Interviewer: The target is an iron-molybdenum cofactor biosynthesis protein from a candidate division WOR-3 bacterium: MIKKIATASEDGKVLSSHFGRAKGFVIIEVENSEIKSISFVPNSEPCGNHECDEYHGEHHSRGSKHERILKNLEGVDIVIAGGMGGAIYEELKRAGKQVFITDQRDIMEAIKLLLEGKLDNLEELLH

The starting binder is a nanobody: QVQLQESGGGLVQAGGSLRLSCAASGRTSGVGNIGWFRQAPGKEREFVAAINLLFETTKYVDSVKGRFTISRDNSKNTVYLEMNSLKPEDTAVYYCGAILRGARSTDPVDNVSYWGQGTQVTVSS

Predicted structure:
Amino acid sequence: MIKKIATASEDGKVLSSHFGRAKGFVIIEVENSEIKSISFVPNSEPCGNHECDEYHGEHHSRGSKHERILKNLEGVDIVIAGGMGGAIYEELKRAGKQVFITDQRDIMEAIKLLLEGKLDNLEELLH
Amino acid sequence: QVQLQESGGGLVQAGGSLRLSCAASGRTSGVGNIGWFRQAPGKEREFVAAINLLFETTKYVDSVKGRFTISRDNSKNTVYLEMNSLKPEDTAVYYCGAILRGARSTDPVDNVSYWGQGTQVTVSS
Repeated sequence: MIKKIATASEDGKVLSSHFGRAKGFVIIEVENSEIKSISFVPNSEPCGNHECDEYHGEHHSRGSKHERILKNLEGVDIVIAGGMGGAIYEELKRAGKQVFITDQRDIMEAIKLLLEGKLDNLEELLH
Repeated sequence: QVQLQESGGGLVQAGGSLRLSCAASGRTSGVGNIGWFRQAPGKEREFVAAINLLFETTKYVDSVKGRFTISRDNSKNTVYLEMNSLKPEDTAVYYCGAILRGARSTDPVDNVSYWGQGTQVTVSS
């Protein structure tokens, strides 16, 4: 009935290629192919601090980073990103989410394509 | 590598009803929409109805609106076309077609990547 879509973004308009390190998530609620709300939810833990900013430290902090992402996306059905790591991609799928990795830059264009069943999932864009 | 199997066709008198089934198997994750199409003898294949697999919104050609209903089962691997108030002009081979994400043609037939084998529907007067 209602579907929630999350996209990672720095500015609320353009898809981030760094899903887990984006400044926040644009949350779009859709009912009957109509957008009902758009909101921006800041990433609850800034990825600019020393614990978040290194992928080489991802093993000791990766579990808690991924848990925070999954908690922030609780209730989200669909995820759209310009890119993400393979591990979080698989975790989102295990959590039952539909994930689309896209070369679209504009969030609203990506949403339009998704609503039409035309948004592709480009796994070659995974990190 | 999507396989589609239609069933439910047959002979029916005008005013009657039929329900067609399209069973989808294989790698269906790349499919954005499933549609029903039909081809009468000597005519080009034409769009009848489609369902969006993620949002379950539907689209119909005008000539079947109010008479035909496309739907999807709870397992999400079978799509139905319920055809009511059938007319002789509905006589055709009915095909289901899988439309992959990324398809961009304005002609719905050109967007189909995988076709079923078709099922005959014959409506007698």

Where do they meet?

Designer: Numbering each chain sequentially, the binder's CDR2 loop covers a largely hydrophobic target patch around Val30, Ile78, Phe100, Leu114 and Leu115. CDR1 and CDR3 meet the adjoining helix end and loop, Glu116 to Asp120. All structures and outcomes here are computed predictions, not measurements.

Interviewer: Round one changes binder arginine 104 to leucine. Does that enhance affinity, reduce it or neither?

Designer: Arg104 hydrogen-bonds to the backbone of target Lys118. Predicted affinity falls. Leucine makes no lasting contact, so the missing bond probably explains it.

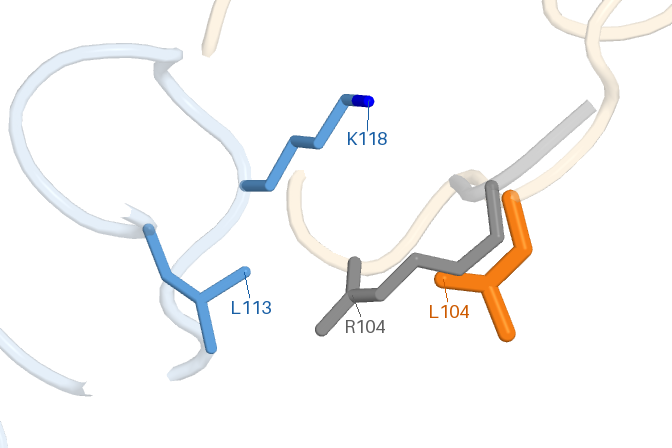
Arginine 104 (gray) to leucine (orange), with target Leu113 and Lys118 in blue. These views use one predicted model apiece and draw its polar contacts as dashes; the description keeps to bonds found in a majority of the models.

Interviewer: Good or bad for binding: leucine 54 to proline with alanine 103 to glycine?

Designer: Leu54 rests against target Ile78, Gln98, Phe100 and Leu114; Ala103 grazes Lys118. Very bad, by prediction. No reliable docking emerges. Proline may distort CDR2, though glycine could also loosen CDR3.

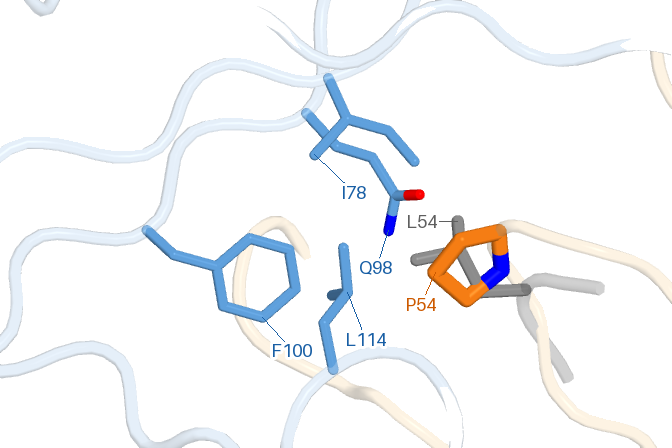
Leucine 54 to proline, with target Ile78, Gln98, Phe100 and Leu114.

Interviewer: Where does alanine 103 to serine land relative to the working design?

Designer: Ala103 has only that light touch on target Lys118. The variant is predicted above it and becomes the working design. Serine touches just as lightly, so the contacts don't explain the gain.

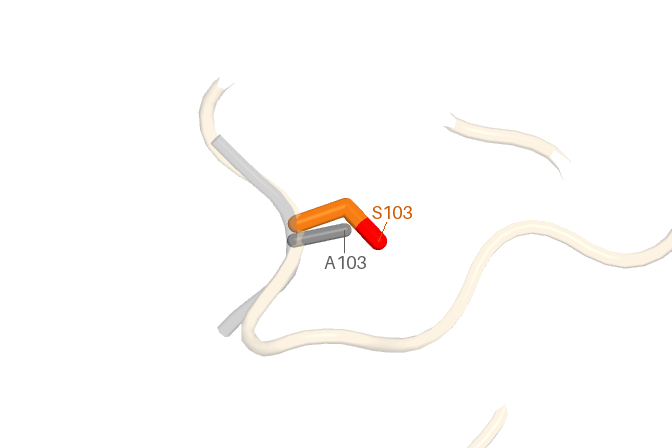
Alanine 103 to serine, with no target residue close enough to draw.

Interviewer: How would you categorise threonine 106 to aspartate?

Designer: Thr106, in CDR3, has no stable target contact. The mutation is predicted to be about affinity-neutral, so threonine stays. Aspartate finds no partner either.

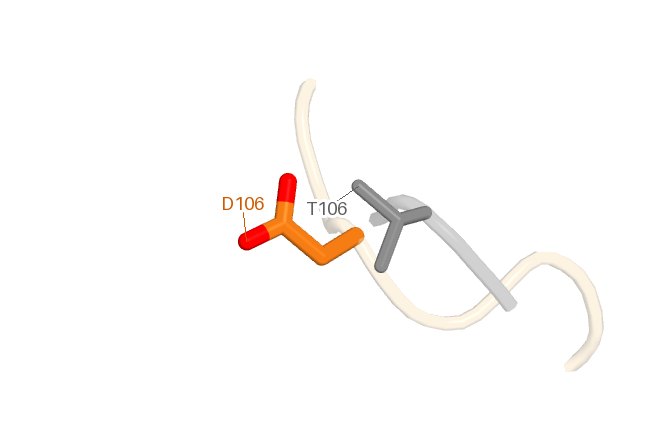
Threonine 106 to aspartate, with no target residue close enough to draw.

Interviewer: Is asparagine 33 to glutamine with serine 105 to asparagine good or bad?

Designer: In CDR1, Asn33 hydrogen-bonds to target Glu116's backbone; Ser105 has no steady partner. The prediction is very bad, with no dependable pose. Longer glutamine may overshoot the bond, but neither mutation is isolated.

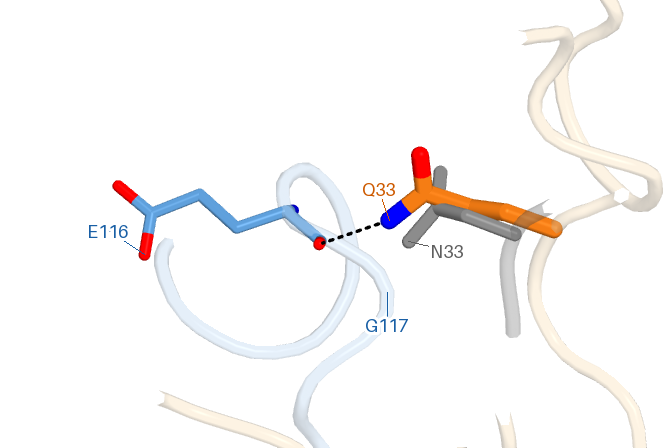
Asparagine 33 to glutamine, with target Glu116 and Gly117.

Interviewer: Where does glycine 32 to serine with arginine 101 to glycine land?

Designer: Gly32 brushes target Gly117, while Arg101 lies against Phe100, Lys118 and Leu119. Far below the working design, as modelled, and its placement is uncertain. Losing arginine's long packing surface is one plausible cause, crowding by serine another.

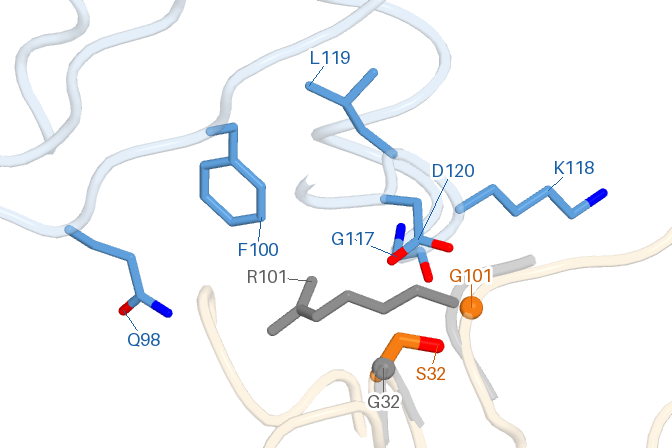
Arginine 101 to glycine and glycine 32 to serine, overlaid on the earlier pose, with target Phe100, Gly117, Lys118 and Leu119.

Interviewer: Which category fits arginine 101 to threonine alone?

Designer: It replaces that same packing arginine, and is predicted to reduce affinity. Threonine contacts target Lys118, Leu119 and Asp120, hydrogen-bonding to the last, but misses Phe100. The new bond apparently cannot repay the lost reach.

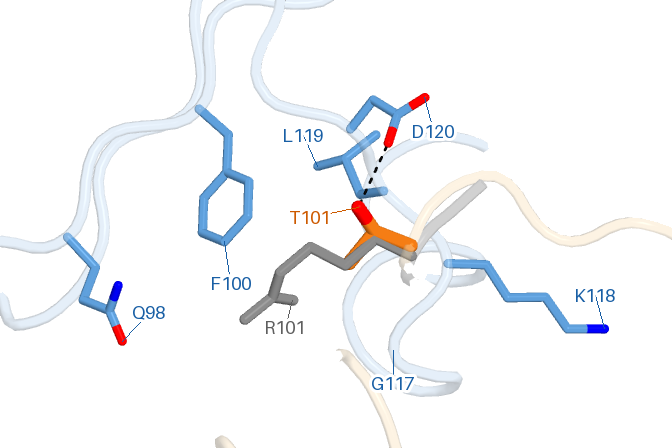
Arginine 101 to threonine, with target Phe100, Lys118, Leu119 and Asp120.

Interviewer: Good or bad: asparagine 52 to lysine with glycine 102 to glutamine?

Designer: Asn52 hydrogen-bonds to target Leu115's backbone; Gly102 skims Lys118. Very bad for predicted binding, leaving no convincing pose. Lysine may be too long for that bond, though glutamine could contribute.

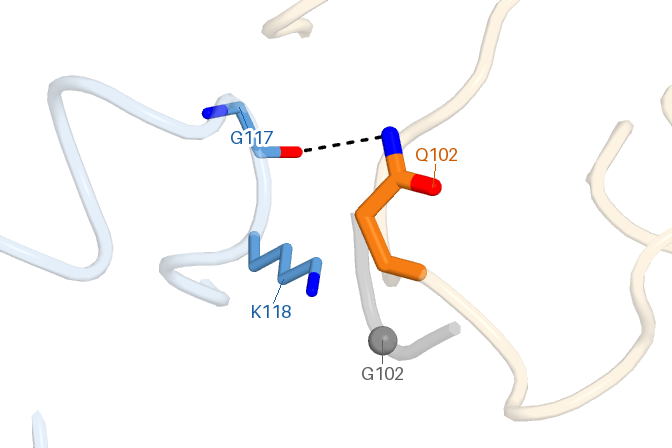
Glycine 102 to glutamine, with target Gly117 and Lys118.

Interviewer: Where does serine 103 to methionine with arginine 104 to tyrosine rank?

Designer: Ser103 grazes target Lys118, and Arg104 now leans on Leu113. The prediction puts it far below the working design, without a trustworthy placement. Adjacent bulky hydrophobic residues may not suit this part of CDR3.

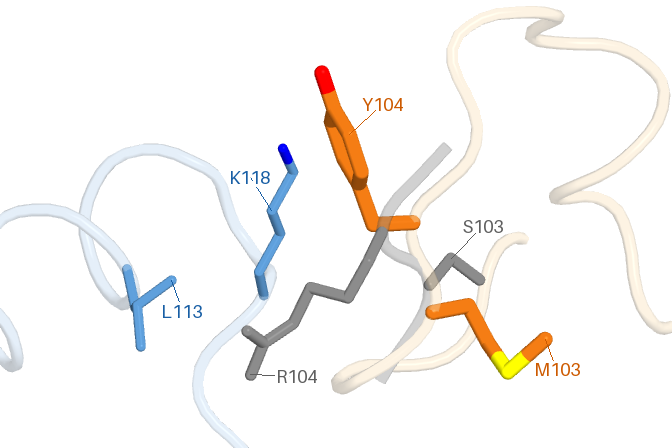
Serine 103 to methionine and arginine 104 to tyrosine, with target Leu113 and Lys118.

Interviewer: Categorise the next round: phenylalanine 55 to proline with serine 105 to asparagine.

Designer: Phe55 nestles among target Lys3, Val30, Ile78, Leu114 and Leu115; Ser105 holds nothing steadily. Strongly affinity-reducing, by prediction, with no clear docking. Removing the ring from that hydrophobic patch is the likelier cause, though the pairing prevents certainty.

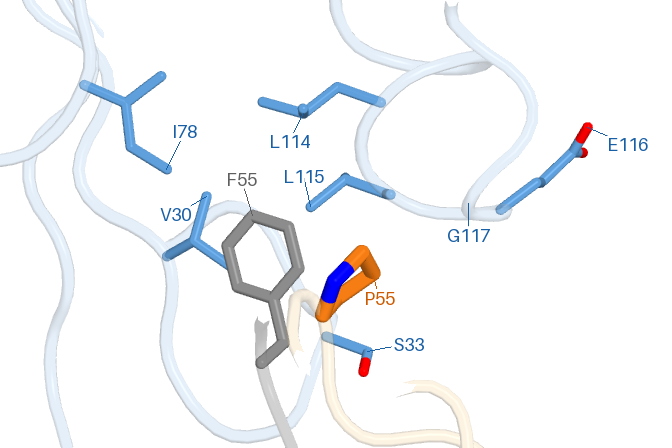
Phenylalanine 55 to proline, with target Val30, Ile78, Leu114 and Leu115.

Interviewer: Is isoleucine 34 to methionine with asparagine 111 to glutamate good or bad?

Designer: Neither Ile34 in CDR1 nor Asn111 in CDR3 consistently touches the target. Good for predicted binding, and both carry forward. Glu111 forms a salt bridge with target Lys118, and binder Leu54 picks up contact with target Gln98. The charge pairing probably helps, but Met34, still off the interface, could act indirectly.

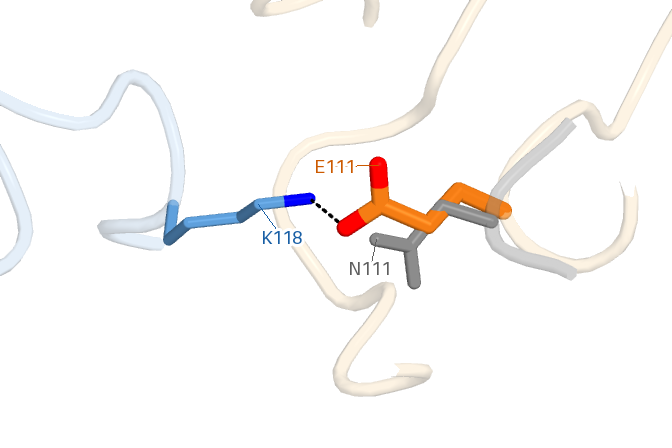
Asparagine 111 to glutamate, with target Lys118.

Interviewer: Where does glycine 102 to asparagine land?

Designer: Gly102 now just reaches target Asp120. The variant is modelled above the working design and replaces it. Asparagine also only brushes Asp120, leaving the gain unexplained.

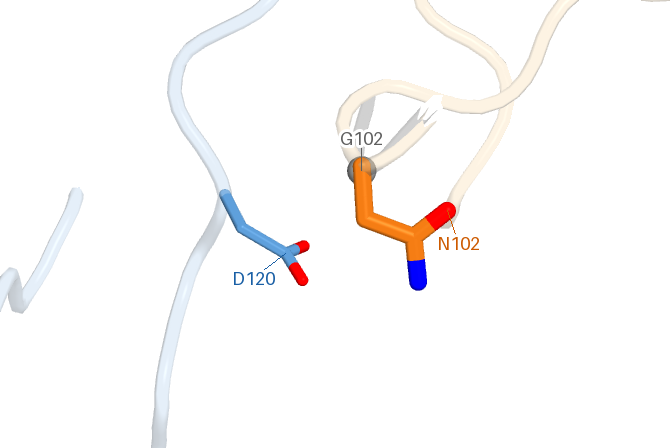
Glycine 102 to asparagine, with target Asp120.

Interviewer: Is phenylalanine 55 to tryptophan enhancing, reducing or neutral?

Designer: Phe55 still occupies its hydrophobic patch. Predicted affinity drops sharply. Tryptophan keeps those partners, adds target Ile5 and hydrogen-bonds to Leu114's backbone. However, binder Leu54 loses target Gln98, and binder Thr57 loses its bond to target Ser33. The larger ring seems to gain contacts by displacing its neighbours.

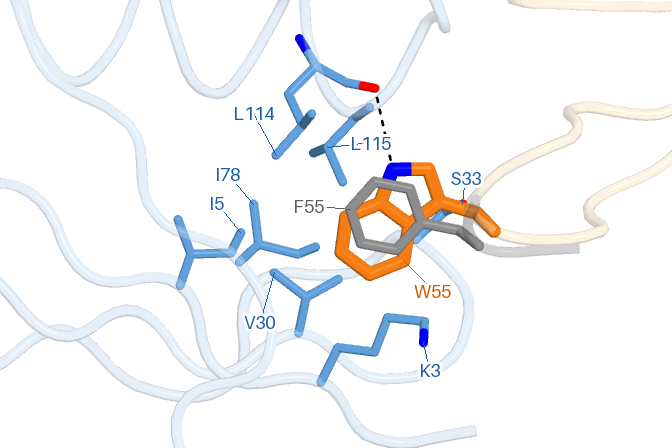
Phenylalanine 55 to tryptophan, with target Ile5, Val30, Ser33, Ile78 and Leu114.

Interviewer: Good or bad: asparagine 33 to histidine with glutamate 56 to glycine?

Designer: Asn33 bonds to target Glu116's backbone; Glu56 has no regular partner. Bad, as computed. Histidine merely grazes Glu116 and Gly117, and glycine adds no contact. The lost bond may be responsible, or a more flexible CDR2.

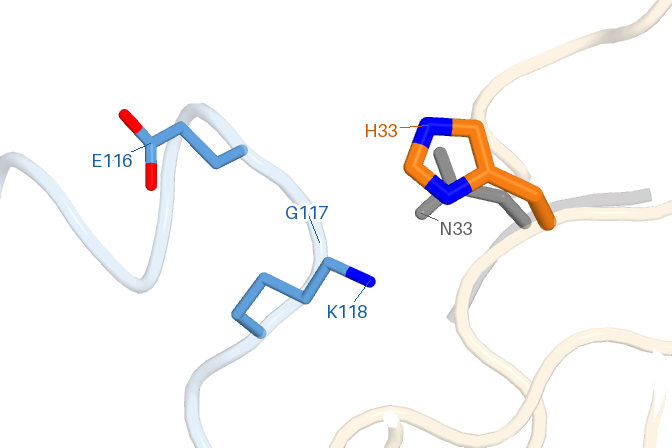
Asparagine 33 to histidine, with target Glu116, Gly117 and Lys118.

Interviewer: Where does glycine 32 to serine with threonine 57 to aspartate stand?

Designer: Gly32 skims target Gly117; Thr57 sits against target Asn32 and Ser33, hydrogen-bonding to the latter. It is predicted far below the working design, with no reliable pose. Aspartate may disrupt that fit, but this serine also featured in an earlier steep drop, so either could matter.

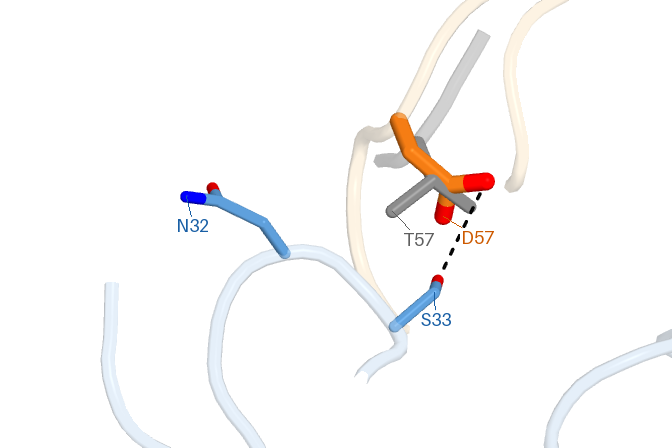
Threonine 57 to aspartate, with target Asn32 and Ser33.

Interviewer: How do you categorise glutamate 111 to aspartate?

Designer: Glu111 pairs with target Lys118. The prediction is roughly affinity-neutral, so glutamate stays. Aspartate preserves the salt bridge, although binder Arg104 now sits near the similarly positive Lys118. Charge seems to matter more than length here.

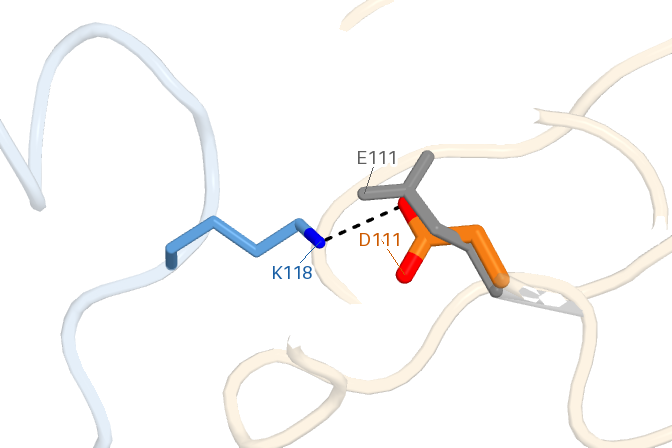
Glutamate 111 to aspartate, with target Lys118.

Interviewer: Is serine 103 to leucine good or bad?

Designer: Ser103 now makes a backbone hydrogen bond with target Lys118. Very bad for modelled binding. Leucine presses against Lys118 instead, and binder Arg104 loses its bond there too. The added bulk probably pushes the loop out of alignment.

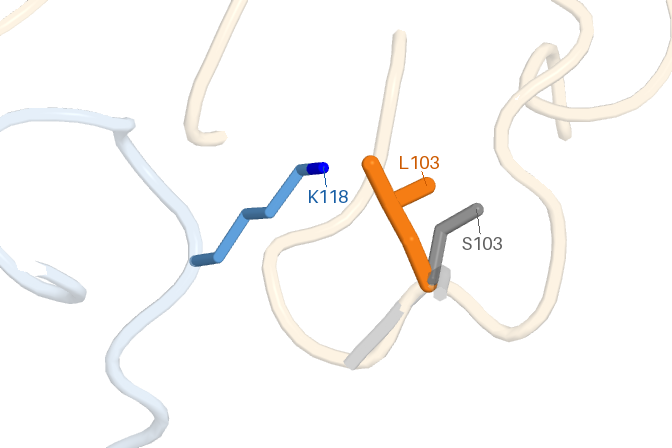
Serine 103 to leucine, with target Lys118.

Interviewer: Where does leucine 100 to glutamine with arginine 101 to tryptophan land?

Designer: Leu100 lightly touches target Lys118; Arg101 spans target Phe100 and Gly117 through Asp120. Far below the working design, by prediction, and the docking is unresolved. A rigid ring may not follow the surface as arginine does, though glutamine may share responsibility.

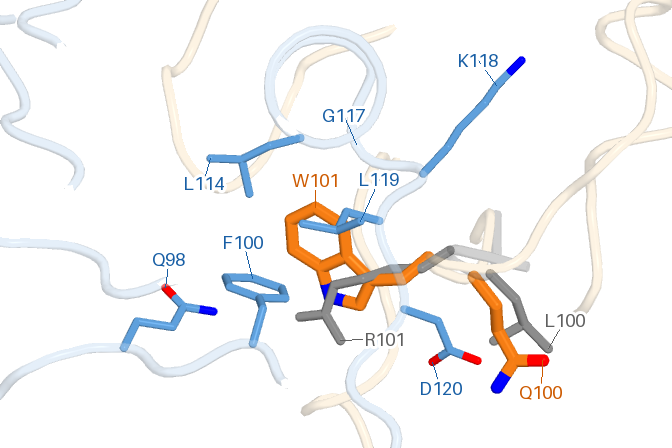
Leucine 100 to glutamine and arginine 101 to tryptophan, with target Phe100 and Gly117 through Asp120.

Interviewer: Which design is best overall?

Designer: The one combining alanine 103 to serine, isoleucine 34 to methionine, asparagine 111 to glutamate and glycine 102 to asparagine. It is predicted to bind far better than the start, with a confidently modelled interface: QVQLQESGGGLVQAGGSLRLSCAASGRTSGVGNMGWFRQAPGKEREFVAAINLLFETTKYVDSVKGRFTISRDNSKNTVYLEMNSLKPEDTAVYYCGAILRNSRSTDPVDEVSYWGQGTQVTVSS

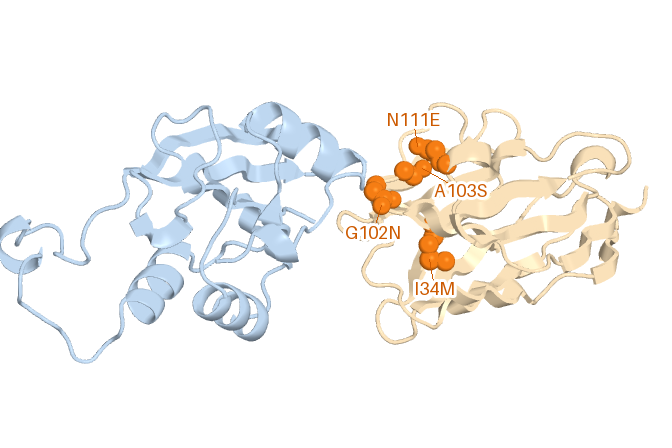
The final complex, with the target pale blue, the binder pale orange and changed side chains as orange spheres.

Interviewer: What does this target want from a binder?

Designer: The predictions favor hydrophobic side chains of fitting size, binder Leu54 and Phe55, on the patch around target Ile78 and Leu114. Around them, they favor short polar residues: binder Asn33 and Asn52 bonding to the target's helix-end backbone, and Thr57 to target Ser33. Apart from Phe55, those preferences rest on contacts and paired mutations.

In CDR3, they favor long Arg101 reaching target Phe100, asparagine over glycine at 102, and a group engaging target Lys118: small, polar Ser103, hydrogen-bonding Arg104 and an acidic residue at 111.

They disfavor tryptophan at 55, threonine at 101 and leucine at 103 or 104, and possibly proline in CDR2. On this surface, they favor new contacts that leave the existing packing and hydrogen bonds intact.